The binder covers a broad face of a RimI-like acetylase from Paenibacillus (ribosomal protein S18 acetylase, possibly a single domain of it), where helices and a loop adjoin strands rich in aromatic and acidic side chains.

Target sequence: MIKLVHMDESAFQFFLGQATRDYAEDKIKAGAWDPEIAMKLSEEAITQSLPKGLNTDGAYLYSIVEISSDIQVGYIWFNVSEGRGGREAFIYDFYIFEPYQSKGYGKQAMIALDEEAREMNVTRIGLHVFGQNNRAFELYKKMGYTVTDITMSKDL

Starting design, an 85-residue minibinder: MNEKVERAKELLVKKYNASDKFLSQVFDDKIRLINSEKNAKNSSYDPLRLDYYPEDDFFDVFLFSGGISFKQSFKGLKKLEEKLK

Co-folded model of the target and the binder:
Amino acid sequence: MIKLVHMDESAFQFFLGQATRDYAEDKIKAGAWDPEIAMKLSEEAITQSLPKGLNTDGAYLYSIVEISSDIQVGYIWFNVSEGRGGREAFIYDFYIFEPYQSKGYGKQAMIALDEEAREMNVTRIGLHVFGQNNRAFELYKKMGYTVTDITMSKDL
Amino acid sequence: MNEKVERAKELLVKKYNASDKFLSQVFDDKIRLINSEKNAKNSSYDPLRLDYYPEDDFFDVFLFSGGISFKQSFKGLKKLEEKLK
């Protein structure tokens, strides 16, 4: 059994460190950012997304914690805002740490998210899943998500 | 192109240092812009997608970076300008 717990400052700093490095590495690999300035650009991008950190309006940053062991098994970051059809949530980042994958924690986290969202009067939860992430896609289908858009390409 | 959509595009390009090369798609209920150039030099977020719903005067902006997808929603161009200036 898991619970969602608001990140404390320590968990948040760990999350930021990982996110900052991952952004920079992805952009360097893609050729978009020079390695010499990549960390600076990544920090600036994160500041645009979380200008007040944990206190950013609409941002919900949760640790996913296994209740019996009190071990964090992952995290989820989602935003709540007023969409076209009412109050909606959008999942920005959702990750179960590698040692804890394939143990049902992802499903439990999604169930807990649904409960949190209902308590916030959210009527719709959205997300984007990358095409290579079949495990996440299958989980979201099982949790009742339906596909709204697909983007595809082909090199010639 | 719709004037509000053009203005929103200009603000997105400036805010995120993104490519200005967007493809336009028109649907029954919305106008969609998709940035056709990924990983523009020094872009903070990429690719960018903008959906504008004329009936509701509503914008959805999708930003992608580092495997993370973001969505920002705005009722009207003024709200979008306040965020992206």
């Amino acid at each position: 059994m898991i619970k969602l717990v608001h990140m404390d400052e320590s968990a948040f700093q760990f999350f930021l460190g990982q996110a900052t490095r991952d952004y920079a590495e992805d952009k360097i690999k893609a050729g978009a950012w020079d390695p010499e300035i990549a960390m600076k650009l990544s920090e600036e991008a994160i500041t645009q997304s979380l200008p007040k950190g944990l206190n950013t309006d609409g941002a919900y940053l949760y640790s996913i914690v296994e209740i019996s062991s009190d071990i964090q098994v992952g995290y989820i970051w989602f935003n709540v805002s007023e969409g076209r059809g009412g109050r909606e949530a959008f999942i920005y980042d959702f990750y179960i740490f590698e040692p804890y994958q394939s143990k049902g924690y992802g499903k439990q986290a999604m169930i807990a998210l649904d409960e949190e969202a209902r308590e916030m009067n959210v009527t719709r939860i959205g997300l984007h899943v990358f095409g290579q992430n079949n495990r996440a896609f299958e989980l979201y289908k099982k949790m009742g998500y339906t596909v709204t858009d697909i983007t595809m390409s082909k090199d010639l | 192109m719709n004037e509000k959509v053009e203005r929103a595009k200009e603000l997105l390009v400036k805010k995120y240092n993104a490519s200005d090369k967007f493809l336009s798609q028109v649907f029954d209920d919305k106008i969609r812009l998709i940035n056709s150039e990924k990983n523009a030099k020094n872009s903070s977020y990429d690719p960018l997608r903008l959906d504008y719903y004329p009936e509701d005067d509503f914008f959805d902006v999708f930003l992608f970076s580092g495997g993370i997808s973001f969505k920002q929603s705005f009722k009207g161009l003024k709200k979008l300008e306040e965020k992206l200036k």

All structures here are computed, and each effect reflects how a model rates the predicted interface, with nothing measured. Each step is compared with the parent, the best design so far. Replacements are always in the binder.

Step 1 is Ser43Ile + Lys71Asn, and the modelled interaction gets much weaker. Loop residue Ser43 hydrogen-bonds to the target's Lys27 and Trp33, whereas Ile43 finds no lasting contact. On the binder's fifth strand, Asn71 retains the packing on target Phe90 and the backbone bond to Tyr92, but loses lysine's salt bridge to Glu88. Either loss could matter.

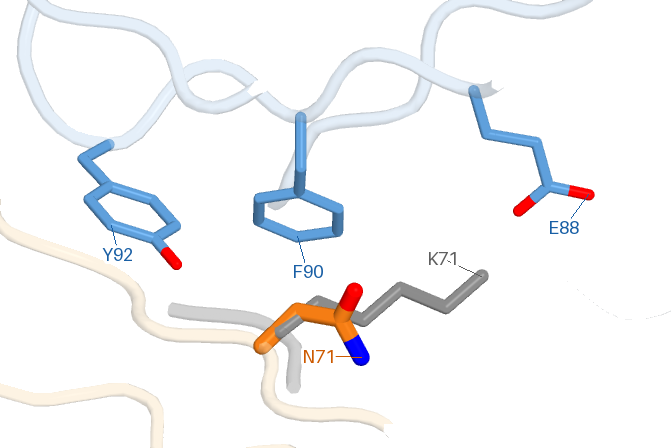
Lys71Asn near the target's Glu88, Phe90 and Tyr92, with the old side chain gray, the new one orange and target residues blue. Each close-up shows one of several predicted models, with close polar atoms joined by dashes; some don't hold up in repeat predictions, and the text doesn't count them.

Step 2, Asn42Leu + Lys71Met, is expected to give a weaker binder. Leu42 loses asparagine's backbone hydrogen bond to target Ala32, and neighbouring loop contacts go too. Methionine resembles lysine in length but is uncharged, so it packs on target Phe90 without bridging to Glu88.

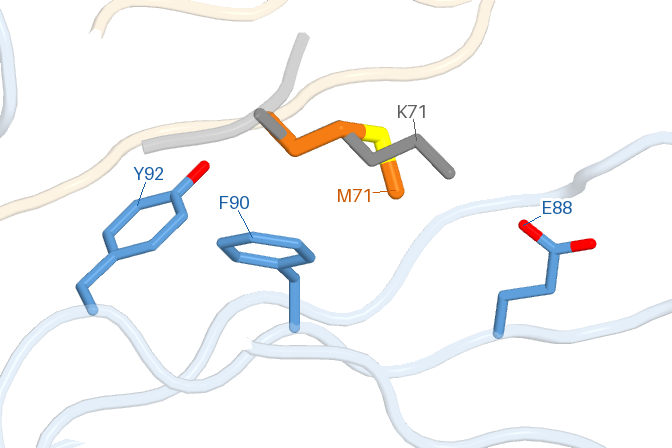
Lys71Met beside target Glu88, Phe90 and Tyr92.

With Ala40Val + Ile68Arg in step 3, the modelled interaction gets stronger, and this becomes the parent. Loop position 40 only grazes target Ala32 before and after. On the fifth strand, Ile68 rests against the target's Tyr92 and Asp93, while Arg68 lies against Trp77 and forms a salt bridge with Asp93. That pairing is a plausible source of the gain, though valine's share is unknown.

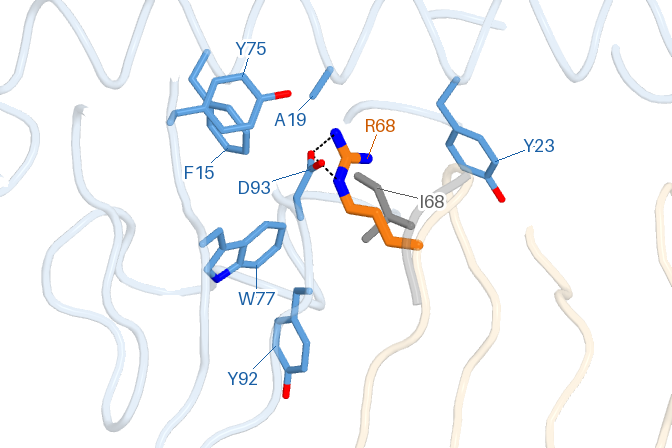
Ile68Arg among target residues including Trp77, Tyr92 and Asp93.

Step 4 makes the single replacement Ser44Leu, which is expected to yield a stronger binder and is carried forward. The loop serine hardly reaches target Trp33. Leucine packs against the target's helical Leu41, Glu44 and Ala45, and gains a backbone hydrogen bond to Tyr23. Covering this patch with a hydrophobic side chain apparently outweighs several polar contacts lost elsewhere.

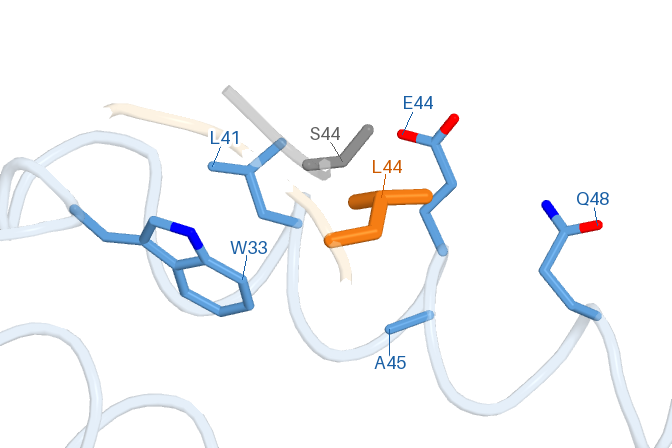
Ser44Leu with the target's Trp33, Leu41, Glu44, Ala45 and Gln48.

Arg32Lys + Arg68Thr, step 5, makes the modelled interaction much weaker. Lys32, on the second strand, preserves the salt bridge to target Asp149. The shorter Thr68 touches the target's Tyr23 and Tyr92 but gives up Ala19, Trp77 and the bridge to Asp93, making it the likelier cause.

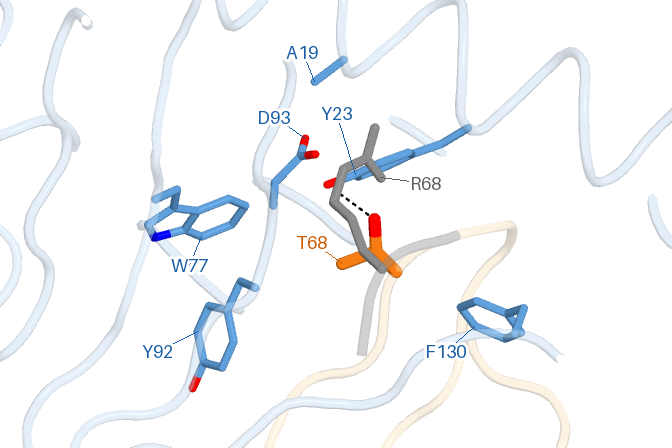
Arg68Thr near target Ala19, Tyr23, Trp77, Tyr92 and Asp93.

In step 6, Asp46Ala + Phe62Leu, a much weaker binder is expected. Position 46, on the third strand, stays at the fringe of target Lys27, and Leu62, on the fourth, still meets target Phe90. The contacts leave the drop unexplained, although leucine may cover that ring less well than phenylalanine does.

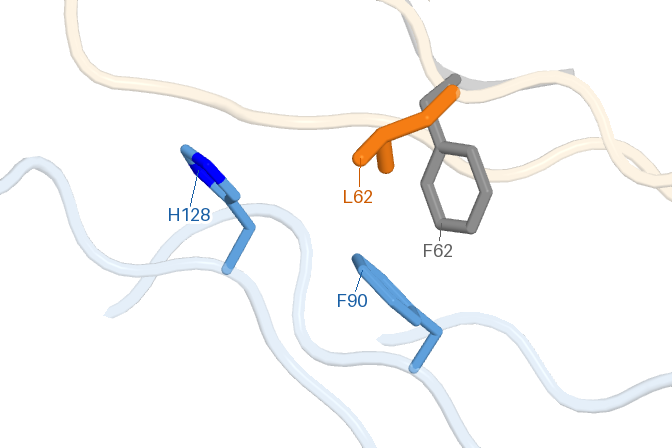
Phe62Leu next to target Phe90 and His128.

Step 7 introduces Ser73Asp, and the modelled interaction weakens. This fifth-strand serine sits loosely by the target's Glu82, Gly83 and Glu88. Aspartate gains a hydrogen bond to target Ser81 but brings negative charge close to Glu88, and repulsion probably outweighs the new bond.

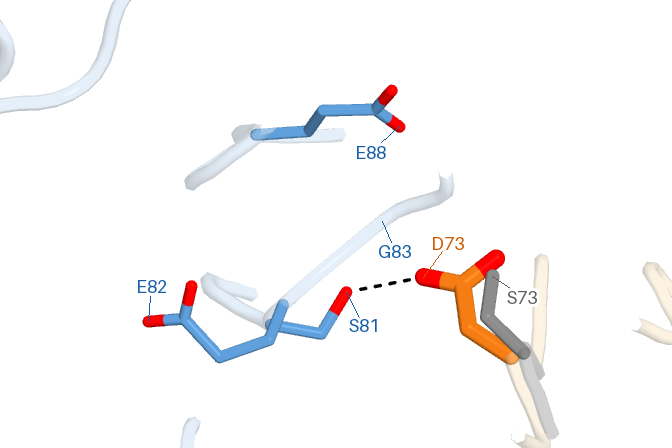
Ser73Asp beside target Ser81, Glu82, Gly83 and Glu88.

Lys38Gln + Lys71Leu in step 8 is expected to be a much weaker binder. Loop residue Lys38 only brushes target Ser153, and glutamine has no stable partner. Leu71 keeps the contacts with target Phe90 and Tyr92, but once again the Glu88 salt bridge disappears, which seems the more substantial loss.

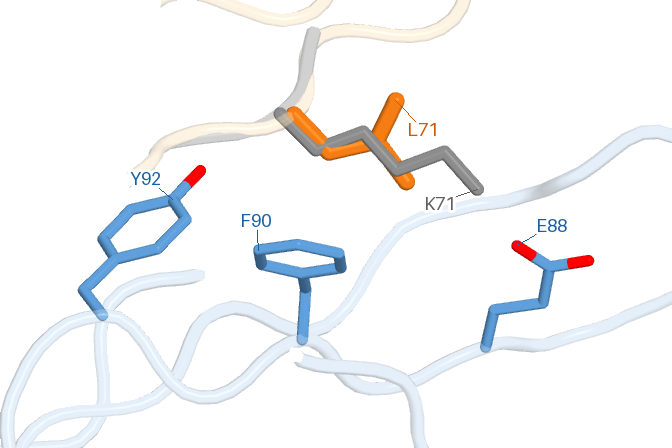
Lys71Leu with target Glu88, Phe90 and Tyr92.

After Ser65Gly in step 9, the modelled interaction is about the same, and the parent stays. The fourth-strand serine packs against target Tyr23, which glycine scarcely reaches. Either that contact is worth little, or new ones to target Gln48 and Ala30 compensate.

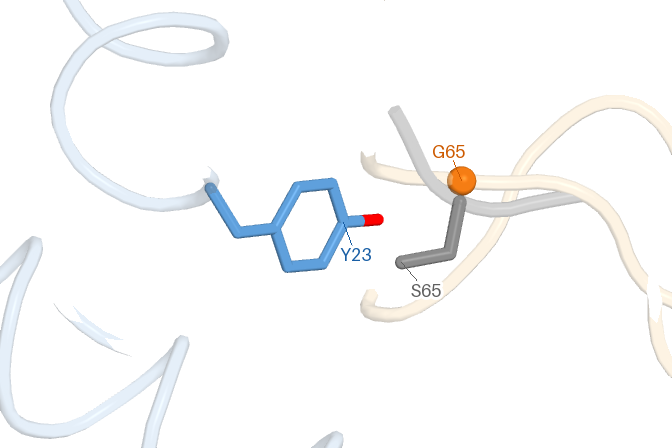
Ser65Gly facing target Tyr23.

Step 10 combines Lys41Tyr + Leu44Phe, and the modelled interaction gets far weaker. Tyr41 hydrogen-bonds to target Asp34, which the parent's loop lysine only skims. Phe44 still meets the target's Leu41 and Glu44, but both it and the binder's Tyr45 lose touch with target Ala45. The rigid ring may fit this helix poorly, though tyrosine could also be responsible.

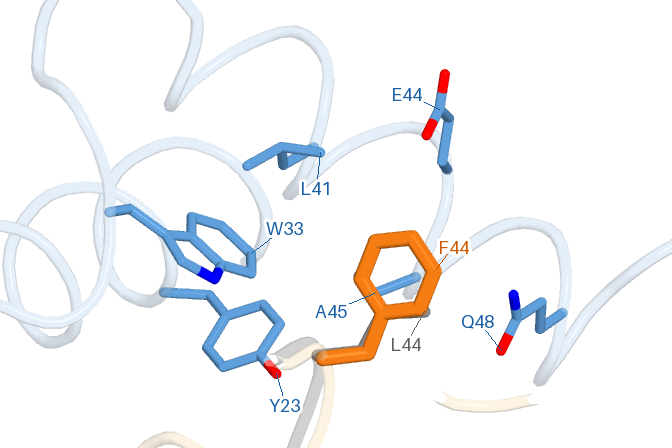
Leu44Phe near the target's Tyr23, Leu41, Glu44 and Ala45.

For step 11, Lys15Glu + Arg68Gly, the expectation is a much weaker binder. Glu15, in the first helix, hydrogen-bonds to target Gln48, which lysine hardly touches. Gly68 abandons the packing on target Ala19 and Trp77 and the bridge to Asp93. Emptying that site, and perhaps loosening the strand, likely costs more than glutamate adds.

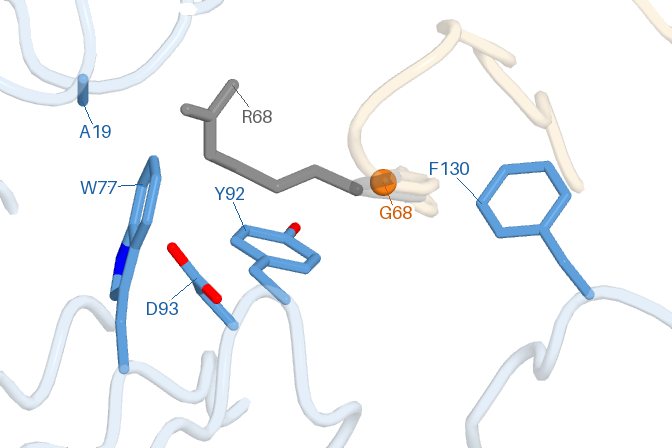
Arg68Gly among target Ala19, Trp77, Tyr92, Asp93 and Phe130.

Val40Leu + Leu44Phe, step 12, leaves the modelled interaction much weaker. Position 40 remains marginal to target Ala32. Here Phe44 keeps leucine's partners and adds target Gln48, but the binder's Asn42, Tyr45 and Phe70 each lose packing. Both Phe44 variants fare badly, suggesting that the ring displaces its neighbours, though neither isolates it.

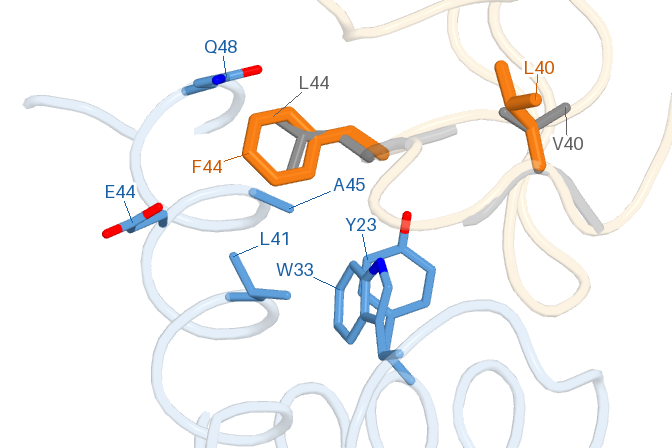
Leu44Phe and Val40Leu, with target residues including Leu41, Glu44, Ala45 and Gln48.

Step 13, Phe70Leu + Ser73Ile, is expected to be a far weaker binder. The model cannot place it reliably, so its contacts are unknown. In the parent, fifth-strand Phe70 nestles against the target's Ser49, Trp77 and Tyr92. Leucine may underfill that aromatic site, or isoleucine may suit the acidic surroundings of position 73 poorly.

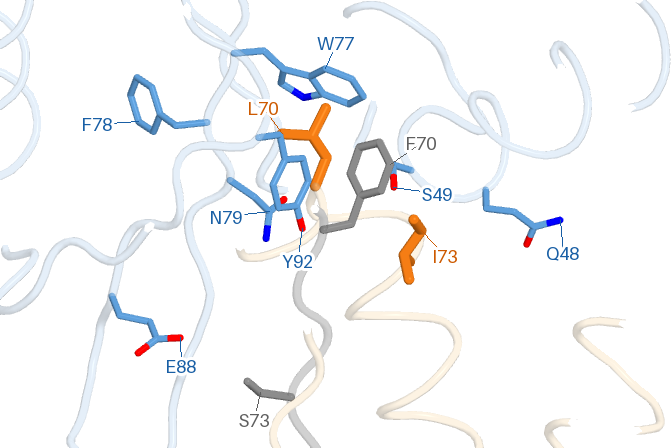
Phe70Leu and Ser73Ile laid onto the parent's pose, near target Ser49, Trp77, Glu88 and Tyr92.

With Ser69Asp in step 14, the modelled interaction becomes much weaker. Both serine and aspartate pack against target His128 from the fifth strand, so the contacts offer no explanation. One possibility is the cost of partly burying a charge without a good partner.

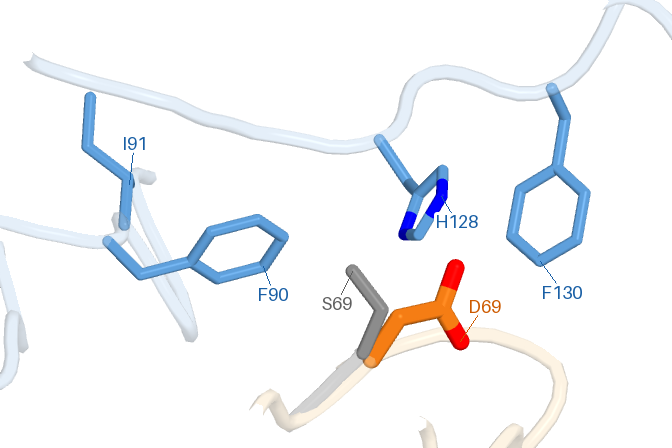
Ser69Asp beside target Phe90, Ile91, His128 and Phe130.

Step 15 tests Lys71Met alone, and a weaker binder is expected. The contacts with target Phe90 and Tyr92 survive, while the Glu88 salt bridge does not. Every variant at position 71 loses this bridge, and this isolated replacement is the best evidence that the charge matters.

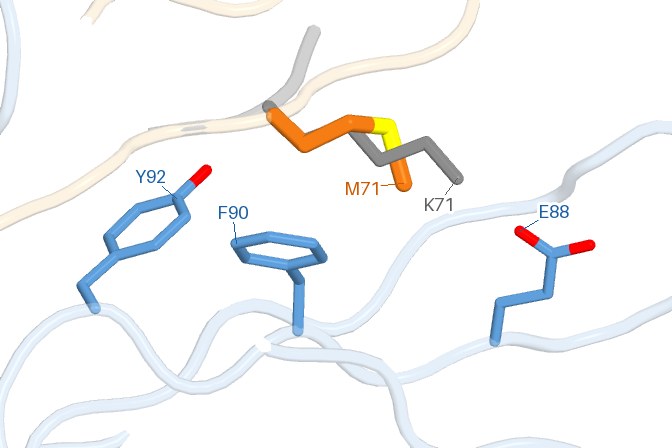
Lys71Met against target Glu88, Phe90 and Tyr92.

Ser65Ala + Arg68Ile in step 16 makes the modelled interaction stronger and becomes the parent. Ala65 still packs on target Tyr23. The restored Ile68 gives up the salt bridge but packs on the target's Ile46, Trp77, Tyr92 and Asp93, more broadly than in the starting design. The binder's Phe70 also reaches target Ile46, and its Ser69 gains a backbone hydrogen bond with target Tyr92.

So position 68 does not require a charge. Arginine and isoleucine each appear in an improved design, which suggests that bulk against target Trp77 matters and that the better choice depends on the surrounding residues. Neither replacement in this step is tested alone.

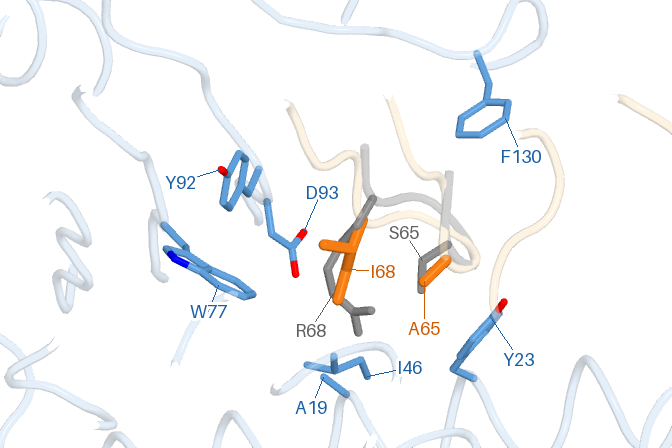
Arg68Ile and Ser65Ala among target Tyr23, Ile46, Trp77, Tyr92 and Asp93.

Step 17, Asp46Tyr, leaves the modelled interaction essentially unchanged, and the parent is retained. Both side chains lie just at the edge of target Tyr23 and Lys27, so this position appears tolerant.

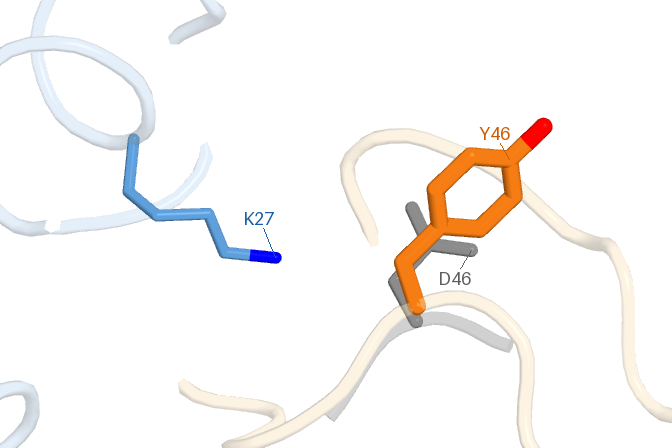
Asp46Tyr near target Lys27.

The best design overall comes from step 16 and differs from the start by Ala40Val + Ser44Leu + Ser65Ala. It is expected to be a much stronger binder than the starting design, and its interface is predicted with confidence.

Final sequence: MNEKVERAKELLVKKYNASDKFLSQVFDDKIRLINSEKNVKNSLYDPLRLDYYPEDDFFDVFLFAGGISFKQSFKGLKKLEEKLK

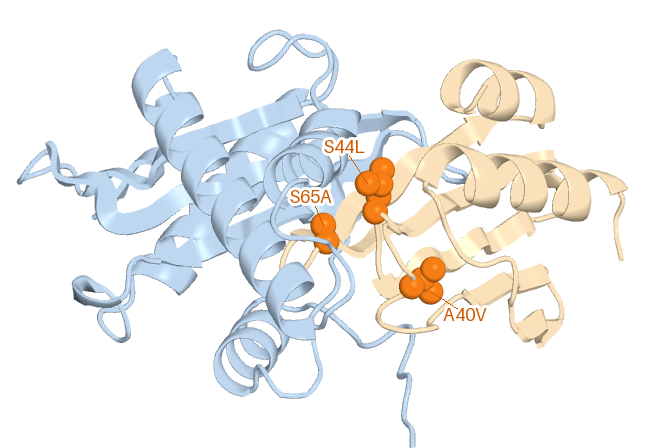
The final complex, with the target pale blue, the binder pale orange and side chains that differ from the start as orange spheres.

For this target, the predictions favor a binder whose fifth strand hydrogen-bonds along the target's Tyr92 and fills the neighbouring aromatic surface. That means a substantial side chain at binder position 68, isoleucine in the best design, and probably phenylalanine at 70, both against target Ile46, Trp77 and Tyr92. Position 69 does better with serine than aspartate, and 71 wants lysine to pair with target Glu88. On the helical side, leucine at binder position 44 is the best-supported gain, beside the target's Leu41 and Glu44.

The best design also keeps the binder's Asn42 and Ser43 bonded to the backbone at target Ala32 and Trp33, its Phe62 on target Phe90, and its Arg32 paired with target Asp149, though none is tested alone. Binder position 65 accepts the small residues tried, and 46 shows no preference between aspartate and tyrosine. The predictions argue against negative charge at binder positions 69 or 73 and against neutralizing 71, and more tentatively against threonine or glycine at 68 and phenylalanine at 44.